Client: The target is bacterial large ribosomal subunit protein uL29.

Target sequence: MKAMKVEDIRKLAAEEIRTKIADARDEIMKLRFQQVTGQLTDPSRLKVLRRDIARMETILRETERAAMEGAK

Starting nanobody, numbered sequentially: QVQLVESGGGSVQAGGSLRLSCVASGDTFSIELYGWFRQAPGKEREGVAALNTASGKTYYADSVKGRFTVSLDNAKNTVYLQMNSLKPEDTALYYCAALVDYDGLGASDDWHWYWGQGTQVTVSA

Predicted structure:
């Protein structure tokens, strides 16, 4: 799976970014569940998802700050 | 720091139903995932079902989809596994497990699993 690009994340509304963060965290939990029984064959997927979440959280803060400034 | 106690196991004929319960105590606010696992004699332990405590999303092994349901009662810190249409192949020792992330770094190696002692489920033909 490819990592998300910053420019693509910046096109999303804050609520869309929140949804994608939640989906990535769900995928991490599923992979951790599989890891217990040795079923996880691609641990790099966990690293990609962690990095995607970090990028999305940074951009979410920027988007929320811009919305608050625009509101008043 | 988390204790898990399973109950509800027993013997049932094929086609029957059982509901397993798992009561969590201790640092339950830190639990990110509840899981049910099982191990039949002579087989490796396998994941059965899991529930993400933040999103409420559930995951199931293909062998139990449509027959088993995992749910959580947050007020009682109790996770359930409803098992319907039971088959002899479901015979196993069933474990409740909880995943805790102690340092908050996401998918870091500081994730810790807590385990119950297991409850036996036996399904007769």
């Amino acid at each position: 799976m490819k990592a998300m690009k910053v420019e693509d994340i910046r096109k999303l509304a804050a609520e869309e970014i929140r949804t994608k963060i939640a989906d990535a965290r769900d995928e991490i939990m599923k992979l951790r569940f599989q890891q217990v029984t040795g079923q996880l064959t691609d641990p790099s997927r966990l690293k990609v998802l962690r990095r995607d979440i970090a990028r999305m959280e940074t951009i979410l803060r920027e988007t929320e700050r811009a919305a608050m400034e625009g509101a008043k | 720091q988390v204790q898990l106690v399973e109950s509800g196991g027993g013997s049932v004929q094929a086609g029957g139903s059982l509901r397993l319960s798992c009561v969590a105590s201790g640092d339950t606010f830190s639990i990110e995932l509840y899981g049910w696992f099982r191990q039949a004699p002579g087989k490796e332990r396998e994941g059965v079902a899991a529930l993400n405590t933040a999103s409420g999303k559930t995951y199931y092994a293909d062998s139990v989809k449509g027959r088993f349901t995992v749910s959580l009662d947050n007020a009682k810190n109790t996770v359930y596994l409803q098992m319907n249409s039971l088959k002899p192949e479901d015979t196993a020792l069933y474990y409740c497990a909880a995943l805790v992330d102690y340092d908050g770094l996401g998918a870091s190696d500081d994730w810790h699993w807590y385990w119950g002692q297991g409850t036996q489920v036996t399904v007769s033909a």

Consultant: All structures and binding changes here are computed predictions, not measurements.

Client: Can a variant with isoleucine in place of Leu33 and tyrosine in place of Leu105 out-bind the starting nanobody?

Consultant: No, it is predicted to fall short. Leu33 in CDR1 rests against target Met29 and Phe33, while Leu105 in CDR3 grazes target Arg50. The variant has no reliable pose to explain the loss.

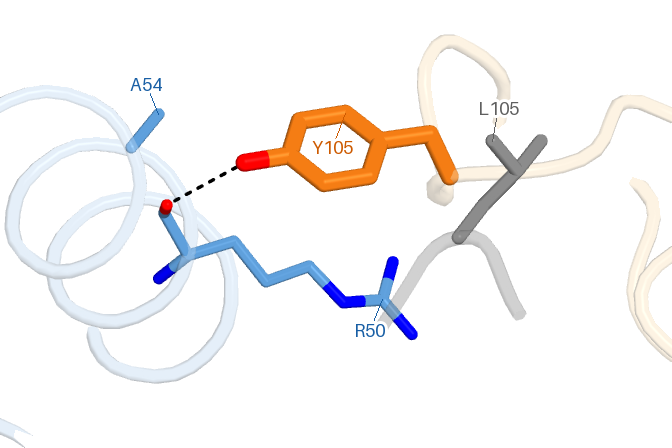
Tyrosine (orange) in place of Leu105 (gray), with target Arg50 and Ala54 (blue). Each close-up shows one of several predicted models, with close polar atoms joined by dashes; the text follows the consensus of the predictions, so the two can differ.

Client: How does the nanobody bind with isoleucine in place of Asn52 and leucine in place of Trp111?

Consultant: More tightly, by prediction, so this becomes the parent for further substitutions. In CDR2, Ile52 trades a hydrogen bond to target Asp26 for packing against Asp26 and Met29, which may suit a nonpolar side chain. Leu111 in CDR3 keeps the contact with target Arg32. Either substitution could be responsible.

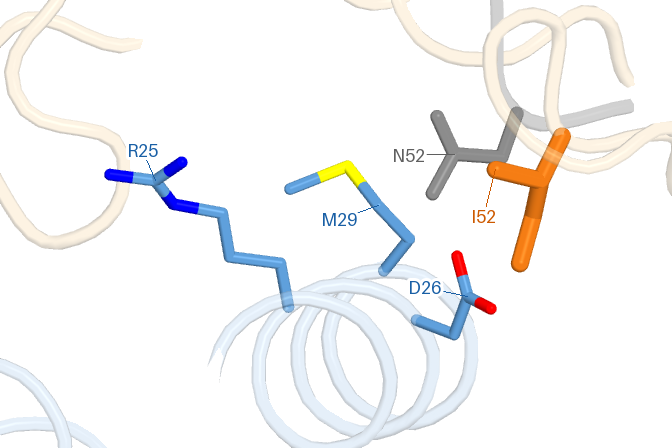
Isoleucine in place of Asn52, with target Asp26 and Met29.

Client: Is it fair to say that phenylalanine in place of Ile52, with arginine in place of Leu111, outperforms the parent?

Consultant: No, it is predicted to underperform badly, with no dependable pose. The ring may crowd target Asp26 and Met29, and target Arg32 may repel the new arginine.

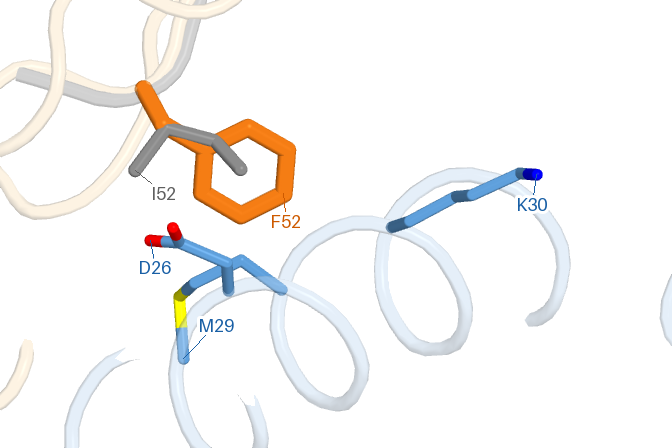
Phenylalanine in place of Ile52, overlaid on the parent's pose, with target Asp26 and Met29.

Client: Does asparagine in place of both Ile52 and Lys57, with serine for Ala107 and phenylalanine for Leu111, disrupt association?

Consultant: Yes, modelled association weakens. Both asparagines hydrogen-bond to target Asp26, but position 52 stops packing against target Met29, and CDR3 position 107 against target Arg50. The polar contacts may not repay that loss.

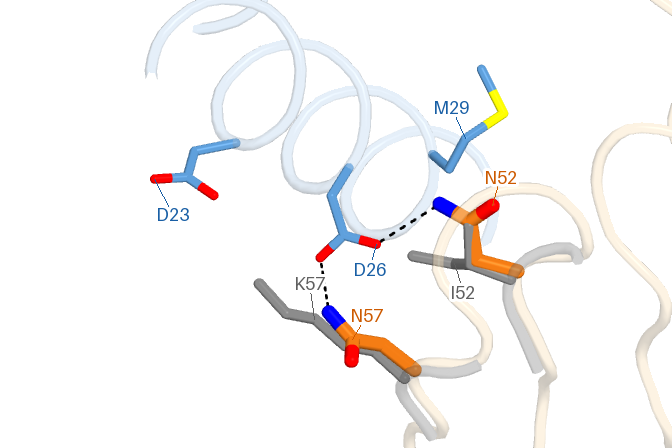
Asparagines in place of Ile52 and Lys57, with target Asp23, Asp26 and Met29.

Client: Would isoleucine in place of both Leu33 and Tyr59 strengthen the grip?

Consultant: No, the predicted grip is far weaker and the pose uncertain. Tyr59 in CDR2 lies against target Lys30 in the parent. Both Ile33 variants lose, hinting that leucine's shape matters, though neither isolates it.

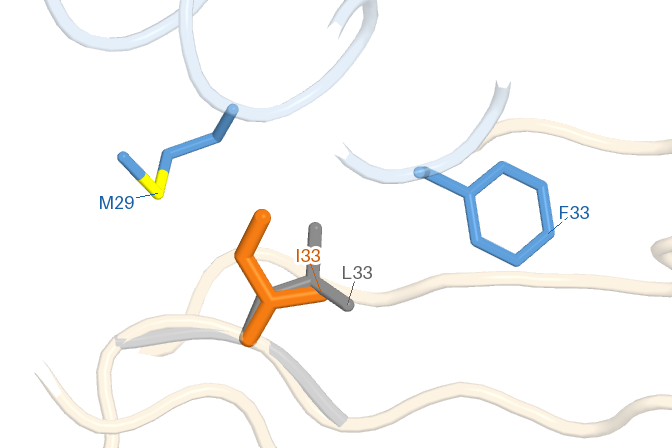
Isoleucine in place of Leu33, overlaid on the parent's pose, with target Met29 and Phe33.

Client: Can tyrosine in place of Glu32, with phenylalanine in place of Tyr59, beat the parent?

Consultant: No, it falls far short in the prediction. CDR1 position 32 still only brushes target Met29, and Phe59 still meets target Lys30, so the contacts leave this unexplained.

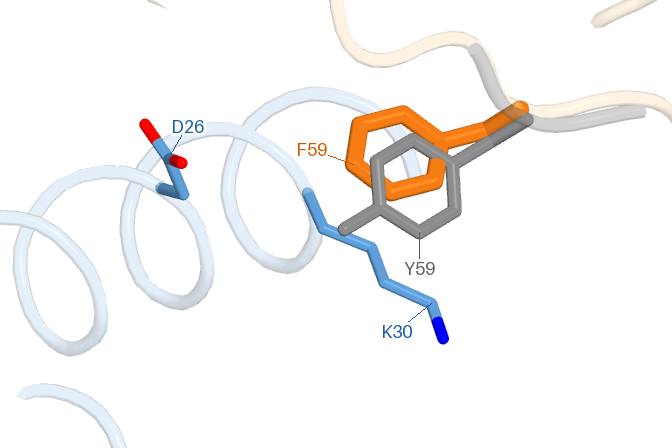
Phenylalanine in place of Tyr59, with target Asp26 and Lys30.

Client: Describe binding with valine in place of Tyr59.

Consultant: It is predicted to be tighter, making this the parent. Val59 keeps the contact with target Lys30 and adds Phe33, suggesting that a compact hydrophobic side chain fits better beside that ring.

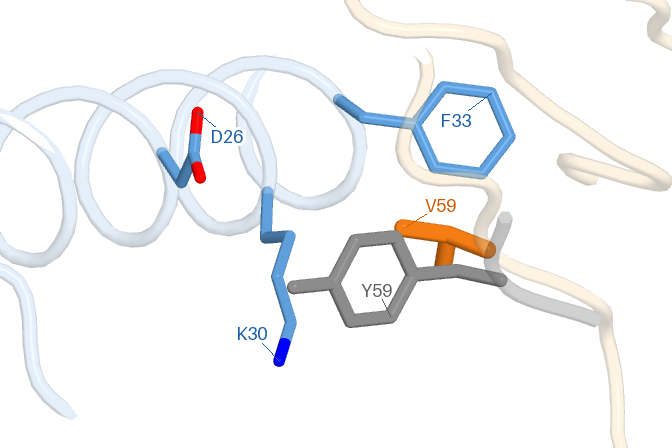
Valine in place of Tyr59, with target Lys30 and Phe33.

Client: Does aspartate in place of Gly106, with isoleucine in place of Trp113, outperform the parent?

Consultant: No, computed binding is much worse, and no convincing pose emerges. In the parent's CDR3, Gly106 skims target Arg32 and Arg50, while Trp113 covers target Phe33 and Val36. Isoleucine may be too small to replace that cover.

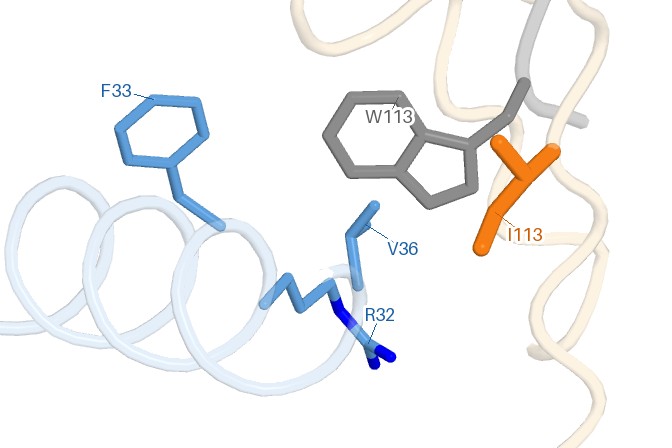
Isoleucine in place of Trp113, with target Phe33 and Val36.

Client: Do valine in place of Ile52 and glutamine in place of Leu105 disrupt association?

Consultant: Yes, severely, by prediction. The shorter Val52 reaches target Met29 but not Asp26, and position 105 loses its backbone hydrogen bond to target Arg50. Binder Leu33 also slips off target Phe33.

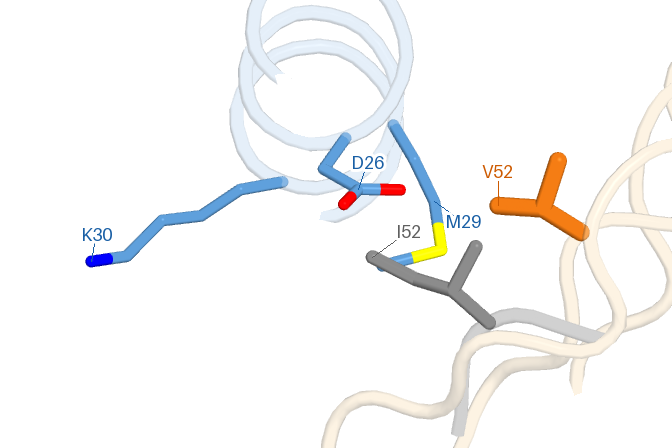
Valine in place of Ile52, with target Asp26 and Met29.

Client: Would alanine in place of Gly35, glycine for Ser55, isoleucine for Lys57 and asparagine for Leu105 tighten the hold?

Consultant: No, the expected hold is far weaker, with no trustworthy pose. Gly35 in CDR1 has little room to judge, only grazing target Phe33. In CDR2, Ser55 hydrogen-bonds to target Asp26 and Lys57 forms salt bridges with target Asp23 and Asp26, so removing both may leave those acids unpartnered.

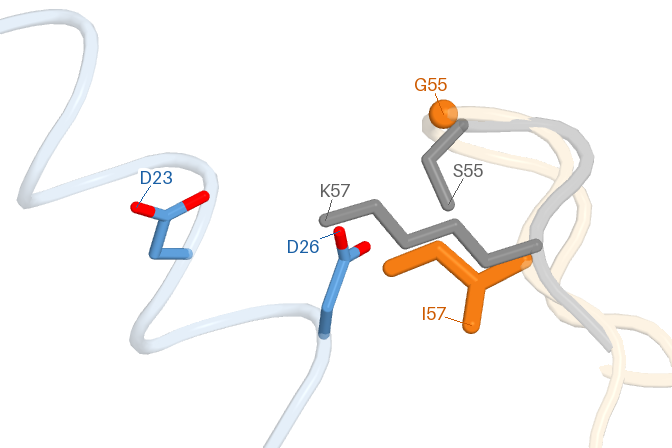
Isoleucine in place of Lys57 and glycine in place of Ser55, overlaid on the parent's pose, with target Asp23 and Asp26.

Client: Can a variant with tryptophan in place of Ser55 out-bind the parent?

Consultant: No, it is predicted to fall far behind and cannot be placed reliably. A bulky, rigid ring probably suits target Asp26 poorly compared with serine's hydroxyl.

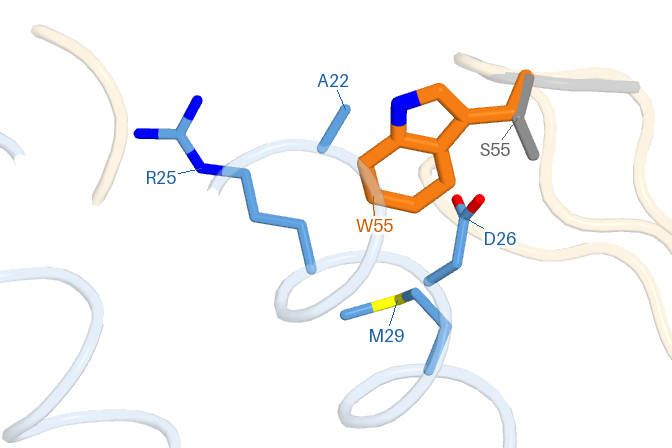
Tryptophan in place of Ser55, overlaid on the parent's pose, with target Ala22 and Asp26.

Client: How does histidine in place of Asp109 compare?

Consultant: Modelled binding is about the same, so the parent stays. Neither residue at this CDR3 position makes lasting contact with the target.

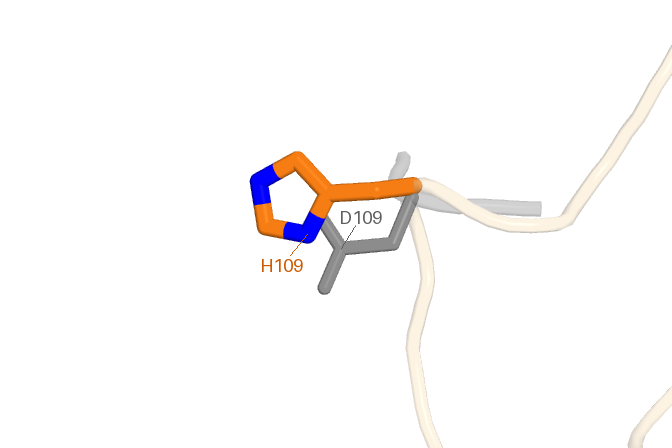
Histidine in place of Asp109.

Client: Is arginine in place of Asp101, with serine in place of Leu105, an improvement?

Consultant: No, it is predicted to underperform. CDR3 loses both Asp101's salt bridge to target Arg32 and Leu105's backbone hydrogen bond to target Arg50, and neither replacement engages the target steadily.

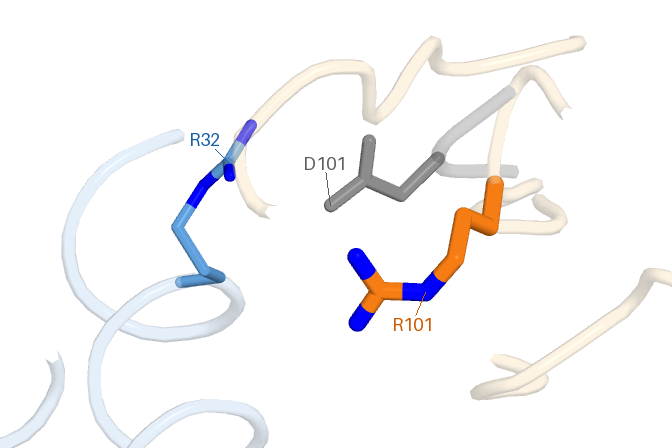
Arginine in place of Asp101, with target Arg32.

Client: Do aspartate in place of Glu32, phenylalanine for Lys57, tyrosine for Leu99 and glutamate for Asp101 disrupt association?

Consultant: Yes, computed association weakens. In CDR3, Tyr99 adds a hydrogen bond to target Arg32, and Glu101 pairs with target Arg32 and Arg50. However, binder positions 32 and 57 lose their salt bridges and Leu33 leaves target Phe33, which may outweigh those gains.

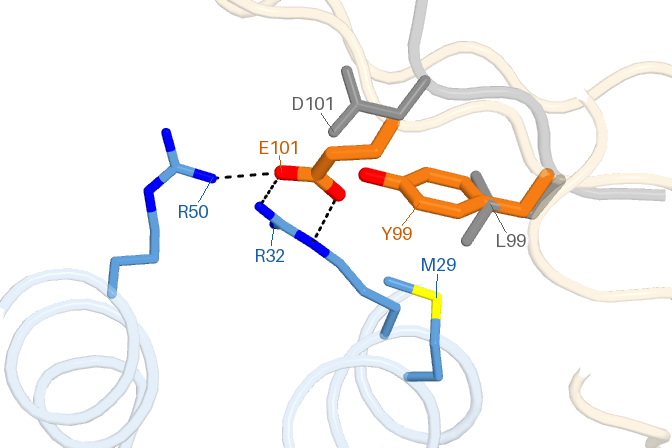
Tyrosine in place of Leu99 and glutamate in place of Asp101, with target Met29, Arg32 and Arg50.

Client: Would arginine in place of Glu32, asparagine for Lys57, proline for Gly106 and histidine for Asp109 strengthen the grip?

Consultant: Yes, predicted binding strengthens, and this becomes the parent. Pro106 makes a backbone hydrogen bond to target Arg25 and touches Glu57, while His109 meets target Arg50. Binder Arg32 stays against target Met29, and Asn57 hydrogen-bonds to target Asp26, though positions 32, 57 and 101 lose salt bridges. Proline may steady CDR3, but its share cannot be separated.

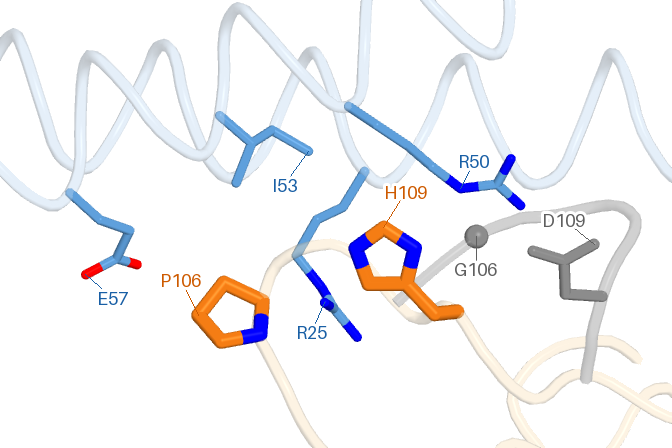
Proline in place of Gly106 and histidine in place of Asp109, the earlier binder overlaid on the new pose, with target Arg25, Arg50 and Glu57.

Client: Can tyrosine in place of Ala50, with glycine in place of Asp101, beat that parent?

Consultant: No, it falls far short by prediction. Tyr50 in CDR2 keeps target Phe33 and reaches Lys30, but binder Ile52 and Val59 lose that lysine, and Asn57 loses target Asp26, suggesting crowding. Position 101 has no stable contact either way.

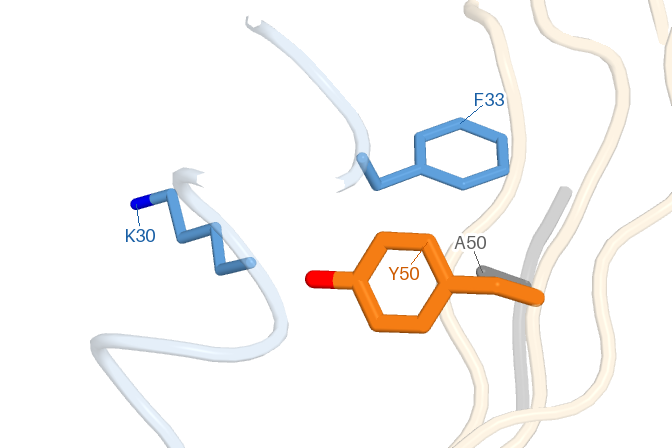
Tyrosine in place of Ala50, with target Lys30 and Phe33.

Client: Describe binding with arginine in place of Ser55 and tyrosine in place of Ser108.

Consultant: It is modelled as tighter, and both are kept. Where Ser55 hydrogen-bonds to target Asp26, Arg55 forms salt bridges with Asp23 and Asp26 and bonds to Ala22's backbone. Ser108 in CDR3 hardly reaches target Arg50, whereas Tyr108 lies against target Arg25, Ile28 and Met29, hydrogen-bonding to Arg25 and, through its backbone, Arg50. Both plausibly contribute.

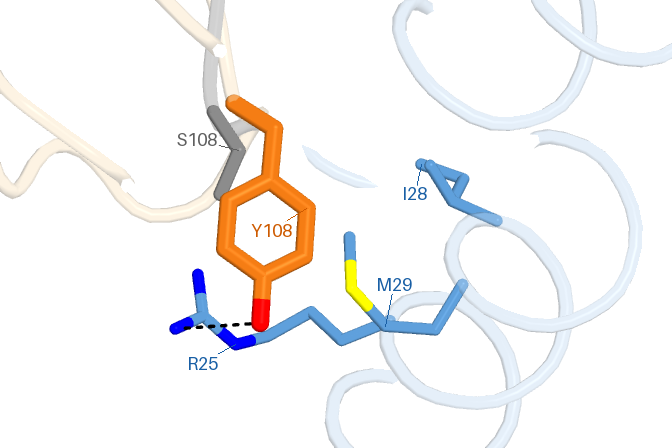
Tyrosine in place of Ser108, with target Arg25, Ile28 and Met29.

Client: Which design is best overall?

Consultant: That variant, predicted to bind far better than the start: QVQLVESGGGSVQAGGSLRLSCVASGDTFSIRLYGWFRQAPGKEREGVAALITARGNTVYADSVKGRFTVSLDNAKNTVYLQMNSLKPEDTALYYCAALVDYDGLPAYHDLHWYWGQGTQVTVSA

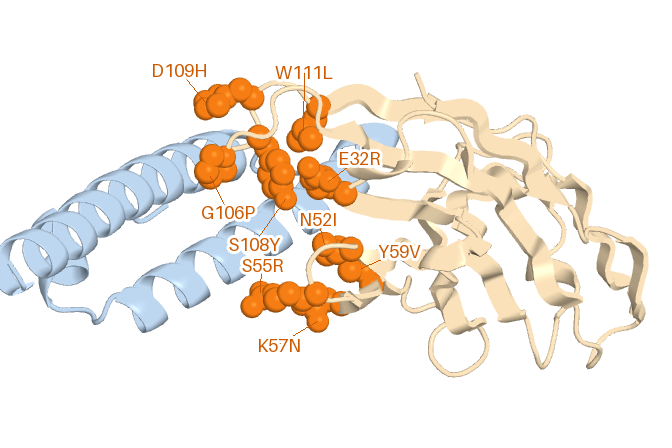
The final complex, with the target pale blue, the binder pale orange and substituted side chains as orange spheres.

Client: What does this target want from a binder?

Consultant: The predictions favor hydrophobic cover over the target's helical face at Met29, Phe33 and Val36, supplied by binder Leu33, Ile52, Val59, Leu99, Leu111 and Trp113, with framework Phe37 and Trp115. They favor positive or hydrogen-bonding side chains at binder positions 55 and 57, facing target Asp23 and Asp26. They also favor a CDR3 carrying Pro106 and Tyr108 that engages target Arg25 and Arg50, although these arrive alongside other substitutions.

Keep binder position 50 small and avoid tryptophan at 55. Be wary of aromatic rings at 52 and 57, and of replacing Leu33, Leu105 or Trp113, since every variant with such a change is predicted to bind worse.